Review of a nanobody interface with an IPExxxVDY family protein

One lysine of the target, an IPExxxVDY family protein from Bacteroidota, meets two nanobody loops at once: it lies against CDR2 and shares a backbone hydrogen bond with CDR3.

Target sequence: MAGLREIIGKRVLKNKLKNFQRETSVYNFETANSAVILFDAQLKNAFHIVWEFRGFLKDKGISCTVYGYINQKEIPQDMLFWKDIHVITRRNLNWYLQPGGEATELFKQEDPDILMDFTTDQKLELQFLVQLSPARFKIGCYTDEKNDYDLMIKLSEQNDMSFLSEQIKHYVSILNPVK

Starting nanobody: QVQLVESGGGLVQPGGSLRLSCAASGSDFSSYAKGWYRQAPGKQRELVAHIAFNGIPNYADSVKGRFTISRDNAKNTVYLQMNSLKPEDTAVYYCNEGQTIVLRGRIYTFPNDDSWGQGTQVTVSS

Folding the sequences together gives this model.
Amino acid sequence: MAGLREIIGKRVLKNKLKNFQRETSVYNFETANSAVILFDAQLKNAFHIVWEFRGFLKDKGISCTVYGYINQKEIPQDMLFWKDIHVITRRNLNWYLQPGGEATELFKQEDPDILMDFTTDQKLELQFLVQLSPARFKIGCYTDEKNDYDLMIKLSEQNDMSFLSEQIKHYVSILNPVK
Amino acid sequence: QVQLVESGGGLVQPGGSLRLSCAASGSDFSSYAKGWYRQAPGKQRELVAHIAFNGIPNYADSVKGRFTISRDNAKNTVYLQMNSLKPEDTAVYYCNEGQTIVLRGRIYTFPNDDSWGQGTQVTVSS
Repeated sequence: MAGLREIIGKRVLKNKLKNFQRETSVYNFETANSAVILFDAQLKNAFHIVWEFRGFLKDKGISCTVYGYINQKEIPQDMLFWKDIHVITRRNLNWYLQPGGEATELFKQEDPDILMDFTTDQKLELQFLVQLSPARFKIGCYTDEKNDYDLMIKLSEQNDMSFLSEQIKHYVSILNPVK
Repeated sequence: QVQLVESGGGLVQPGGSLRLSCAASGSDFSSYAKGWYRQAPGKQRELVAHIAFNGIPNYADSVKGRFTISRDNAKNTVYLQMNSLKPEDTAVYYCNEGQTIVLRGRIYTFPNDDSWGQGTQVTVSS
């Protein structure tokens, strides 16, 4: 059952969305010039998967900025050496789960063609980032819940971030761009 | 990895009926779309019918009104009821566990090249 913090956070997000609008368009990896990746840094093999995906985007000439969420107050010591990844932790969340801090302010300034949400559980703290993003094409996991994704990939319980990564590479590559 | 086993094919006269079954194992059956495809000798494999994870079916124009796809998640089985069979329905029928995406609110289902069954022969001849 959702707690009071989440209920209030969802209401705050809904209110922030009242004045929010974005231009939407369909992109593929031949037509996009910029991308943002949002991922859960604590998932199995997450950094390897993201690193490989950045390489794929670089080969296509697509600039990419990466944001990782760590559902802990502290950055784990093995993650301190990860360069060029902006990190958001639980210390960055206010009491109703809205993120703040430097990485969040940088994320809010992003204006990419594509936003890829590699998370599989769509936590409220991350939805503050995703739904308020001006990205023209938002990609994430399928959900029955109200959301702001333009492309959703249906996953089973056995599918992981690696599978999601492969599906995004495949399906976005075959899309026909249409305004 | 999913394993798909088709059954129910055979020889039937024009106007007859057959019911194909596809038993699935090794996957989360309810999370995936299922589809029936067919391939006649010398032709490309073509979609016959698919059923999305939410139970919504879709049919090729050539079989609408004659074929019915259904799924039984409790038995991990998908069915194709084929009525009013014609000689042009003669083919090997394959089951596939497909991938679903939603693009701008519309559901699309695609075959998964790694999730084909062995096929079952359907022959419709006088």

That lysine is target Lys154, with each chain numbered sequentially and no antibody scheme applied. Every structure and outcome here reflects how a prediction model sees the interface, and none comes from an experiment. Each variant mutates the nanobody and is compared with the baseline, the best design up to that point.

1. Threonine 109 to serine alters a CDR3 residue with no stable target contact. The variant ranks level with the baseline and is not kept. Serine finds no partner either, so the missing methyl group probably matters little.

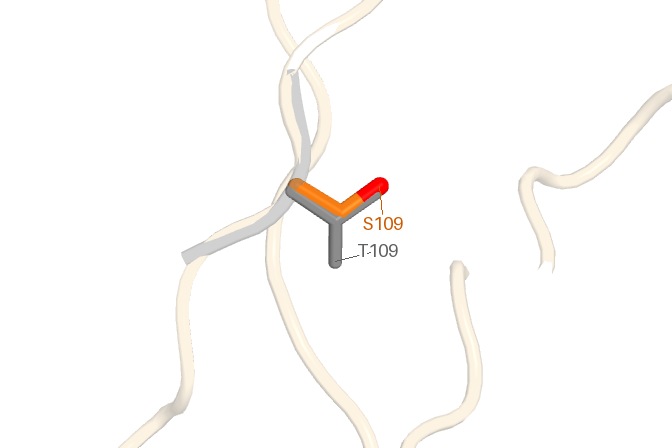
Threonine 109 to serine, with no target residue near enough to draw; close-ups show old side chains gray, new ones orange and target residues blue. Throughout, dashed lines are the polar contacts of just the one model drawn; some don't hold up in repeat predictions, and the text doesn't count them.

2. Serine 31 to threonine in CDR1 comes with leucine 103 to valine in CDR3. The serine touches target Ser156, and the leucine target Phe137 and Leu151. The pair ranks lower and is dropped. Binder Thr31 adds target Lys154, but Val103 no longer reaches target Phe137, and other CDR3 contacts shift. The shorter side chain may cover this hydrophobic patch poorly, though neither mutation is tested alone.

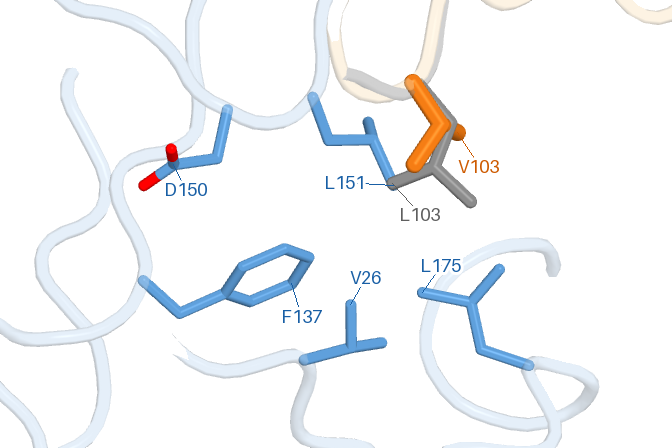
Leucine 103 to valine, near target Val26, Phe137 and Leu151.

3. Phenylalanine 53 to valine replaces the CDR2 ring that rests against target Tyr142 and Lys154. This is predicted to destabilize the complex, so phenylalanine stays. Valine holds neither contact, and binder Ser31 also leaves target Ser156. A small branched side chain apparently cannot span the distance that the ring covers.

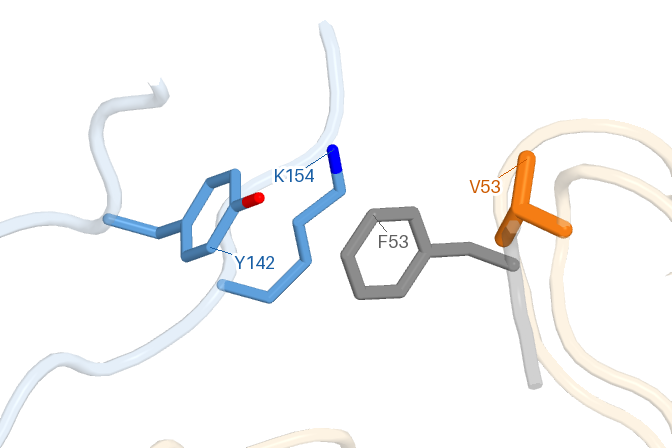
Phenylalanine 53 to valine, beside target Tyr142 and Lys154.

4. Glycine 26 to aspartate adds a charge at a CDR1 position with no lasting target contact. The ranking hardly moves, and glycine remains. Aspartate also stays clear of the target, which likely explains the tolerance.

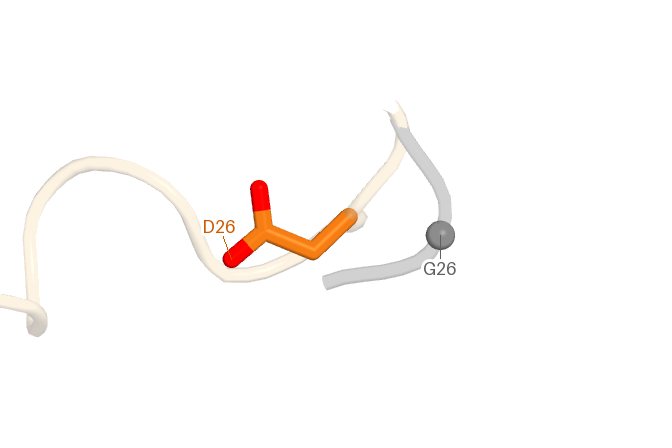
Glycine 26 to aspartate, with the old binder overlaid on the new pose and no target residue in range.

5. Threonine 100 to tyrosine and arginine 104 to asparagine both fall in CDR3. The threonine touches target Lys154 and pairs with its backbone, while the arginine lies against target Val26 and pairs with the backbone of target Asp150. The variant is inferior by the score and is set aside. Tyrosine still touches the lysine but loses the hydrogen bond, whereas asparagine keeps its bond but loses target Val26. Either loss could contribute.

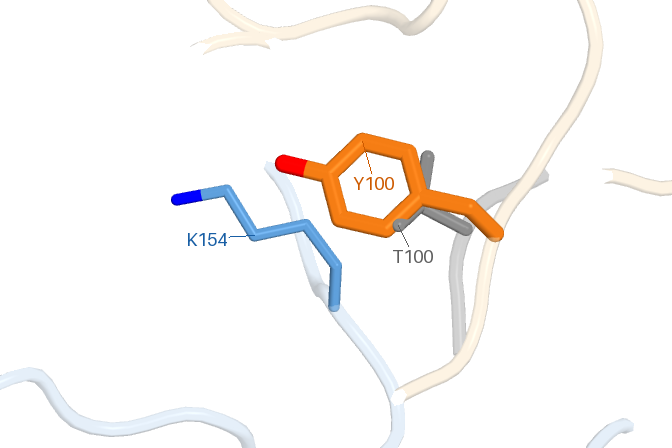
Threonine 100 to tyrosine, beside target Lys154.

6. Threonine 100 to glutamate puts an acid at the position that touches and pairs with target Lys154. The two designs rank about equally, so the baseline stands. Glutamate preserves the backbone bond, gives up the packing and shows no salt bridge to the lysine. This suggests that the backbone bond matters more than the packing.

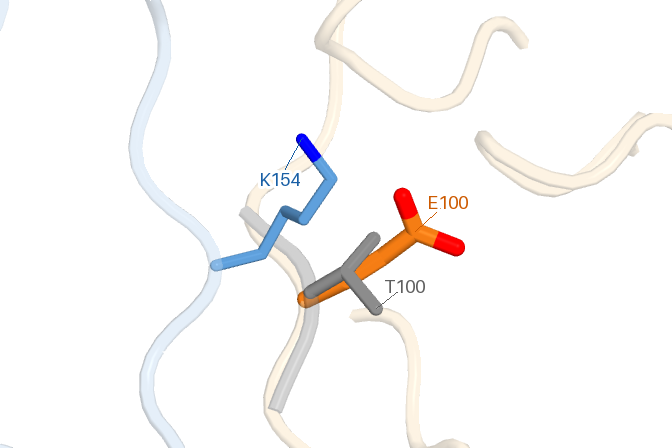
Threonine 100 to glutamate, beside target Lys154.

7. Valine 102 to tyrosine enlarges a CDR3 residue that sits against target Tyr142 and Met152 and pairs with the methionine's backbone. The result is essentially a tie, and valine is retained. Tyrosine makes the same contacts, although binder Thr100 stops packing against target Lys154. There seems to be room for a ring, but no reward for it.

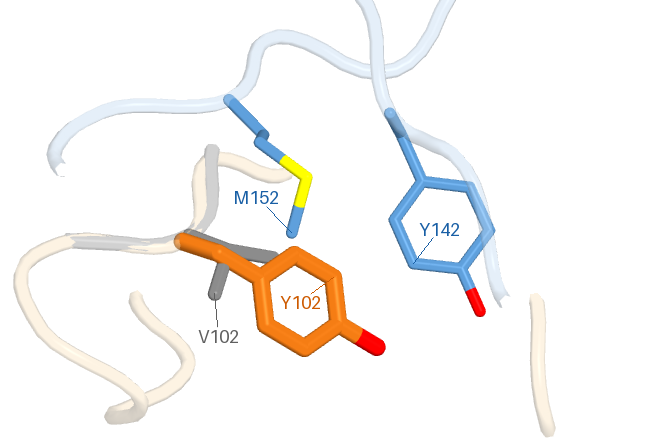
Valine 102 to tyrosine, against target Tyr142 and Met152.

8. Leucine 103 to asparagine accompanies phenylalanine 110 to methionine, both in CDR3. The leucine covers target Phe137 and Leu151, and the phenylalanine meets Tyr171 on a target helix. The variant ranks far lower and is discarded. The nanobody cannot be placed reliably, so its new contacts are unknown. A polar amide on a hydrophobic patch and the loss of an aromatic partner are both plausible costs.

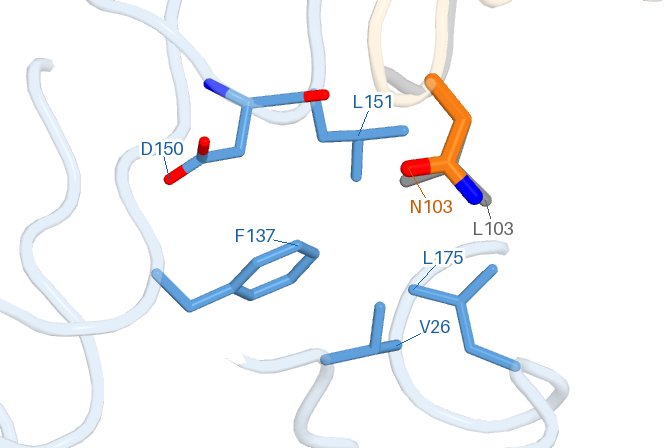
Leucine 103 to asparagine, near target Phe137, Leu151 and Leu175.

9. Aspartate 28 to glycine in CDR1 is paired with leucine 103 to phenylalanine. The aspartate touches target Ser156 and bonds to the backbone of target Glu157, while the leucine meets target Phe137 and Leu151. Together they are predicted to destabilize the complex, and neither is kept. Phenylalanine adds target Val26 and Leu175, but glycine makes no stable contact and binder Ser31 loses target Ser156. A looser CDR1 may outweigh the added packing, or the ring may fit awkwardly.

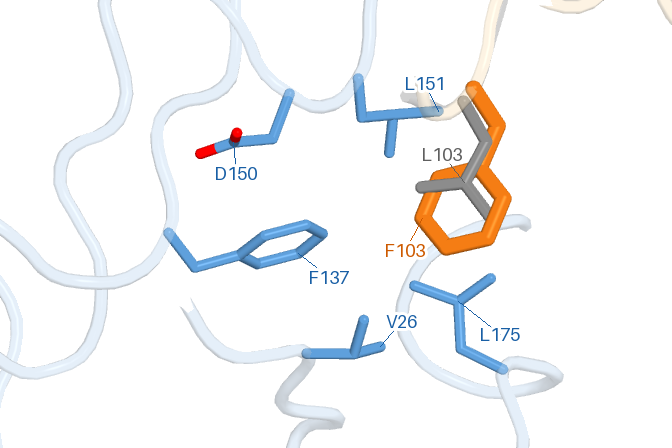
Leucine 103 to phenylalanine, among target Val26, Phe137, Leu151 and Leu175.

10. Threonine 100 to tryptophan and valine 102 to tyrosine change the residues paired with target Lys154 and Met152, respectively. The combination ranks lower, leaving the baseline in place. Tryptophan lies against target Tyr142 and Lys154 without the backbone bond, and binder Ile101 loses target Ile153. Tyrosine keeps the valine's contacts and is neutral alone in variant 7, so the tryptophan is the likelier cause, perhaps by prying the backbones apart.

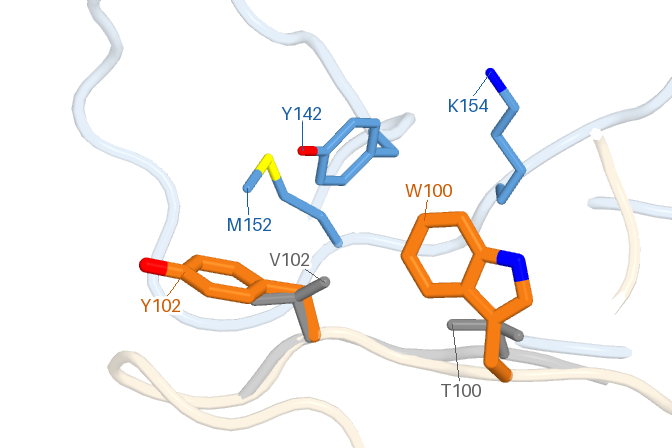
Threonine 100 to tryptophan and valine 102 to tyrosine, with target Tyr142, Met152 and Lys154.

11. Phenylalanine 53 to asparagine joins glutamine 99 to arginine in CDR3. The ring contacts target Tyr142 and Lys154, and the glutamine contacts Gln167 and Tyr171 on the target helix. By the score this variant is inferior, and it goes no further. Asparagine only grazes the lysine, while arginine trades both helix contacts for target Phe163. Lost packing at either position could account for the decline.

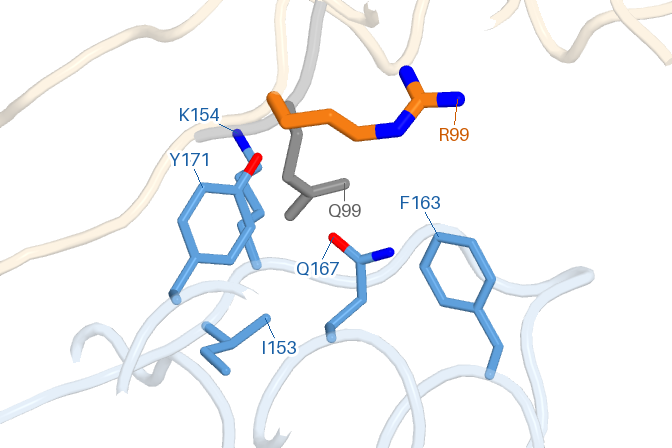
Glutamine 99 to arginine, near target Phe163, Gln167 and Tyr171.

12. Lysine 34 to tyrosine changes a CDR1 residue with no persistent target contact. The mutation is predicted to stabilize the complex, and this variant becomes the baseline. Tyrosine makes no such contact either, so the contacts do not explain the gain. Better support for the nanobody's own loops is one untested possibility.

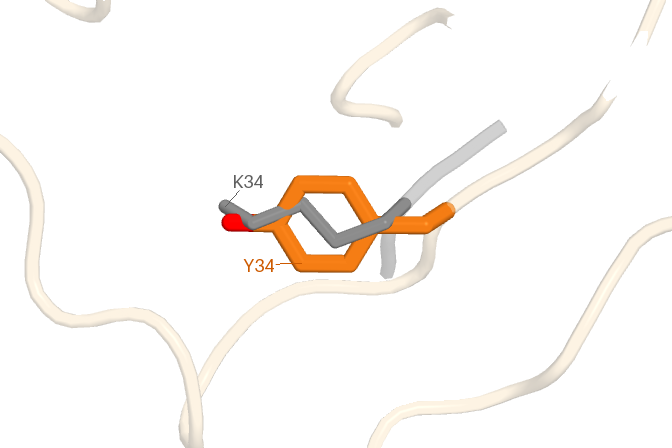
Lysine 34 to tyrosine, with no target residue close enough to show.

13. Phenylalanine 53 to tyrosine comes with leucine 103 to proline. The phenylalanine rests on target Tyr142 and Lys154, and the leucine on target Phe137 and Leu151. This variant is far inferior by the score and is dropped. No dependable binding geometry emerges. Proline restricts the backbone and lacks an amide hydrogen, so it may distort the pairing on either side, but the added hydroxyl at binder position 53 cannot be ruled out.

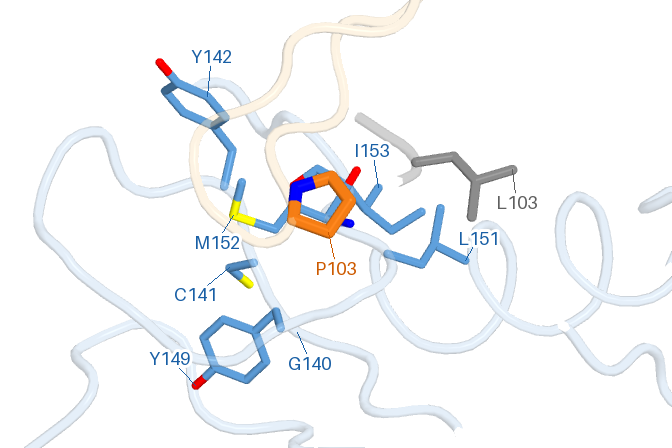
Leucine 103 to proline, overlaid on the earlier design's pose near target Tyr142, Leu151 and Met152.

14. Tyrosine 32 to threonine in CDR1 is combined with threonine 100 to phenylalanine. In this baseline the tyrosine touches target Ser156, and the threonine pairs with the backbone of target Lys154. The pair is predicted to destabilize the complex greatly and is not adopted. Binder positions 31 and 32 both lose target Ser156, while phenylalanine meets target Tyr142 and Lys154 without the backbone bond. Losses in the two loops may add up.

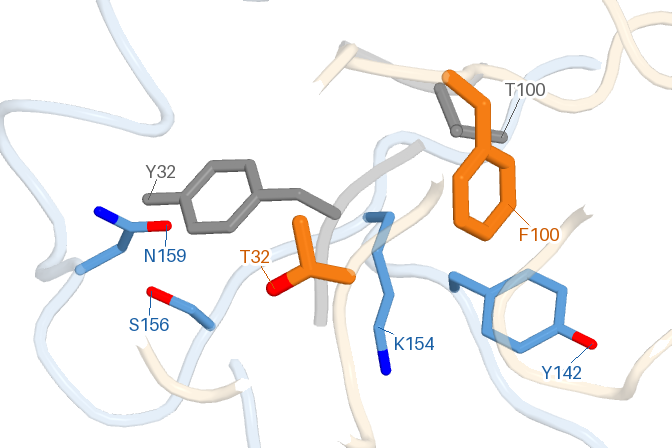
Tyrosine 32 to threonine and threonine 100 to phenylalanine, with target Tyr142, Lys154, Ser156 and Asn159.

15. Threonine 100 to aspartate accompanies phenylalanine 110 to tyrosine. The threonine bonds to the backbone of target Lys154, and the phenylalanine lies against target Tyr171. The variant ranks higher, and both mutations enter the baseline. Aspartate keeps the backbone bond, tyrosine touches target Ile174 as well as Tyr171, and binder Gln99 gains a hydrogen bond to target Gln167. Broader contact with the helix and a negative charge near the lysine may both help, but their shares cannot be separated.

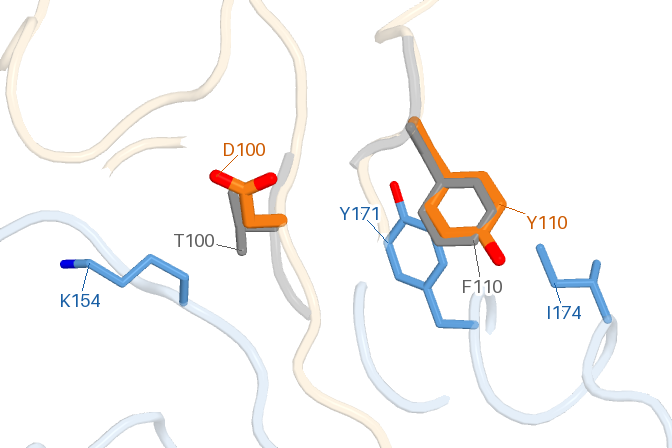
Threonine 100 to aspartate and phenylalanine 110 to tyrosine, with target Lys154, Tyr171 and Ile174.

16. Phenylalanine 53 to leucine and leucine 103 to glutamate alter the ring against target Tyr142 and Lys154 and the side chain over target Phe137 and Leu151. The variant ranks far lower, so the baseline holds. Its placement is too uncertain for contacts to be read. Burying a charge on the hydrophobic patch is probably costly, and removing the ring may add to that.

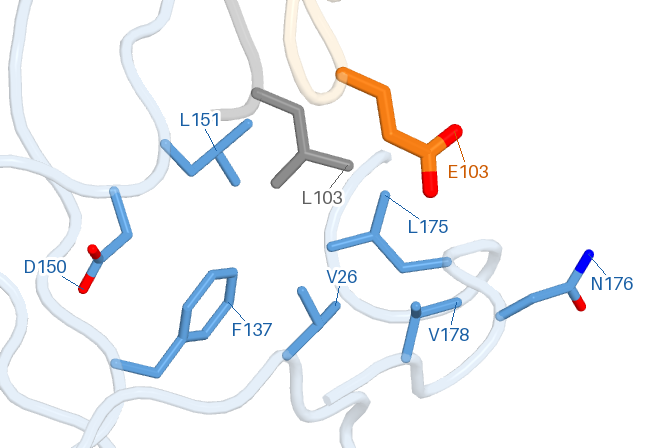
Leucine 103 to glutamate, overlaid on the earlier design's pose near target Phe137, Leu151 and Leu175.

17. Serine 31 to glycine removes a CDR1 side chain that touches target Ser156. Predicted stability is about unchanged, and serine stays. Glycine only brushes target Lys154 and Ser156. Binder Asp28 gains a bond to the backbone of target Glu157 but also approaches its like charge, so the effects may cancel.

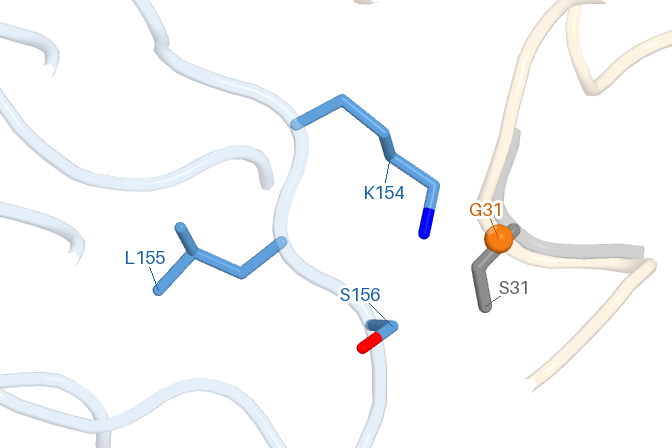
Serine 31 to glycine, near target Lys154, Leu155 and Ser156.

18. Valine 102 to isoleucine lengthens the side chain against target Tyr142 and Met152. The variant ranks alongside the baseline and does not replace it. Isoleucine keeps both contacts and the backbone bond to the methionine. As with tyrosine here, extra bulk appears to add nothing.

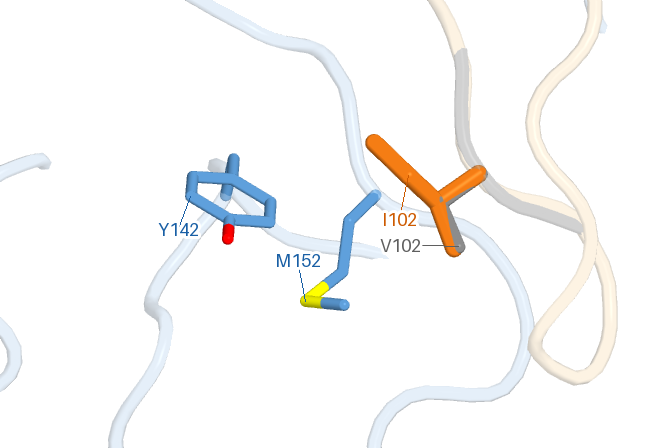
Valine 102 to isoleucine, against target Tyr142 and Met152.

The best design overall is variant 15, which carries lysine 34 to tyrosine, threonine 100 to aspartate and phenylalanine 110 to tyrosine. It ranks far higher than the starting nanobody, and its interface is predicted with confidence.

Final nanobody: QVQLVESGGGLVQPGGSLRLSCAASGSDFSSYAYGWYRQAPGKQRELVAHIAFNGIPNYADSVKGRFTISRDNAKNTVYLQMNSLKPEDTAVYYCNEGQDIVLRGRIYTYPNDDSWGQGTQVTVSS

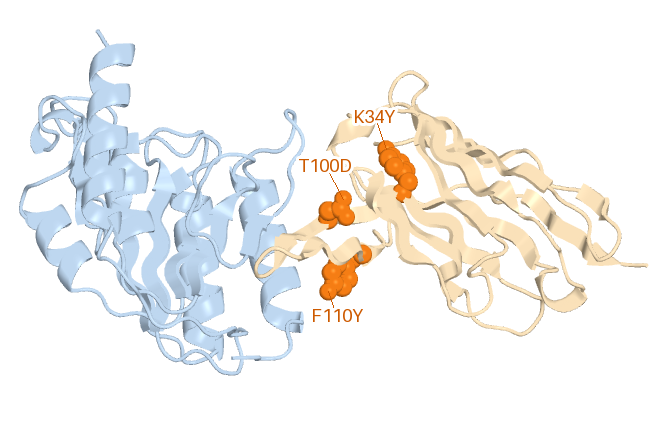
The whole final complex, with the target pale blue, the binder pale orange and side chains that differ from the start as orange spheres.

The predictions favor a binder whose CDR3 runs along the target like an added strand, with binder positions 100, 102 and 104 bonded to the backbones of target Lys154, Met152 and Asp150. Position 100 suits threonine or an acidic residue, while position 102 accepts valine, isoleucine or tyrosine. Between these anchors, binder Ile101 and Leu103 supply hydrophobic packing, the first against target Leu151, Ile153 and Tyr171 and the second against target Phe137 and Leu151.

Around that core, the favored binder has phenylalanine at 53 against target Tyr142 and Lys154, glutamine at 99 and tyrosine at 110 against the target helix, and CDR1 in touch with target Ser156. Tyrosine is preferred to lysine at binder position 34, for reasons the contacts leave open. The predictions argue against aromatic residues at 100, which lose the backbone bond each time, and against a small side chain at 53. Polar residues, charges and proline at 103 also look best avoided, although every replacement of that leucine comes with a second mutation.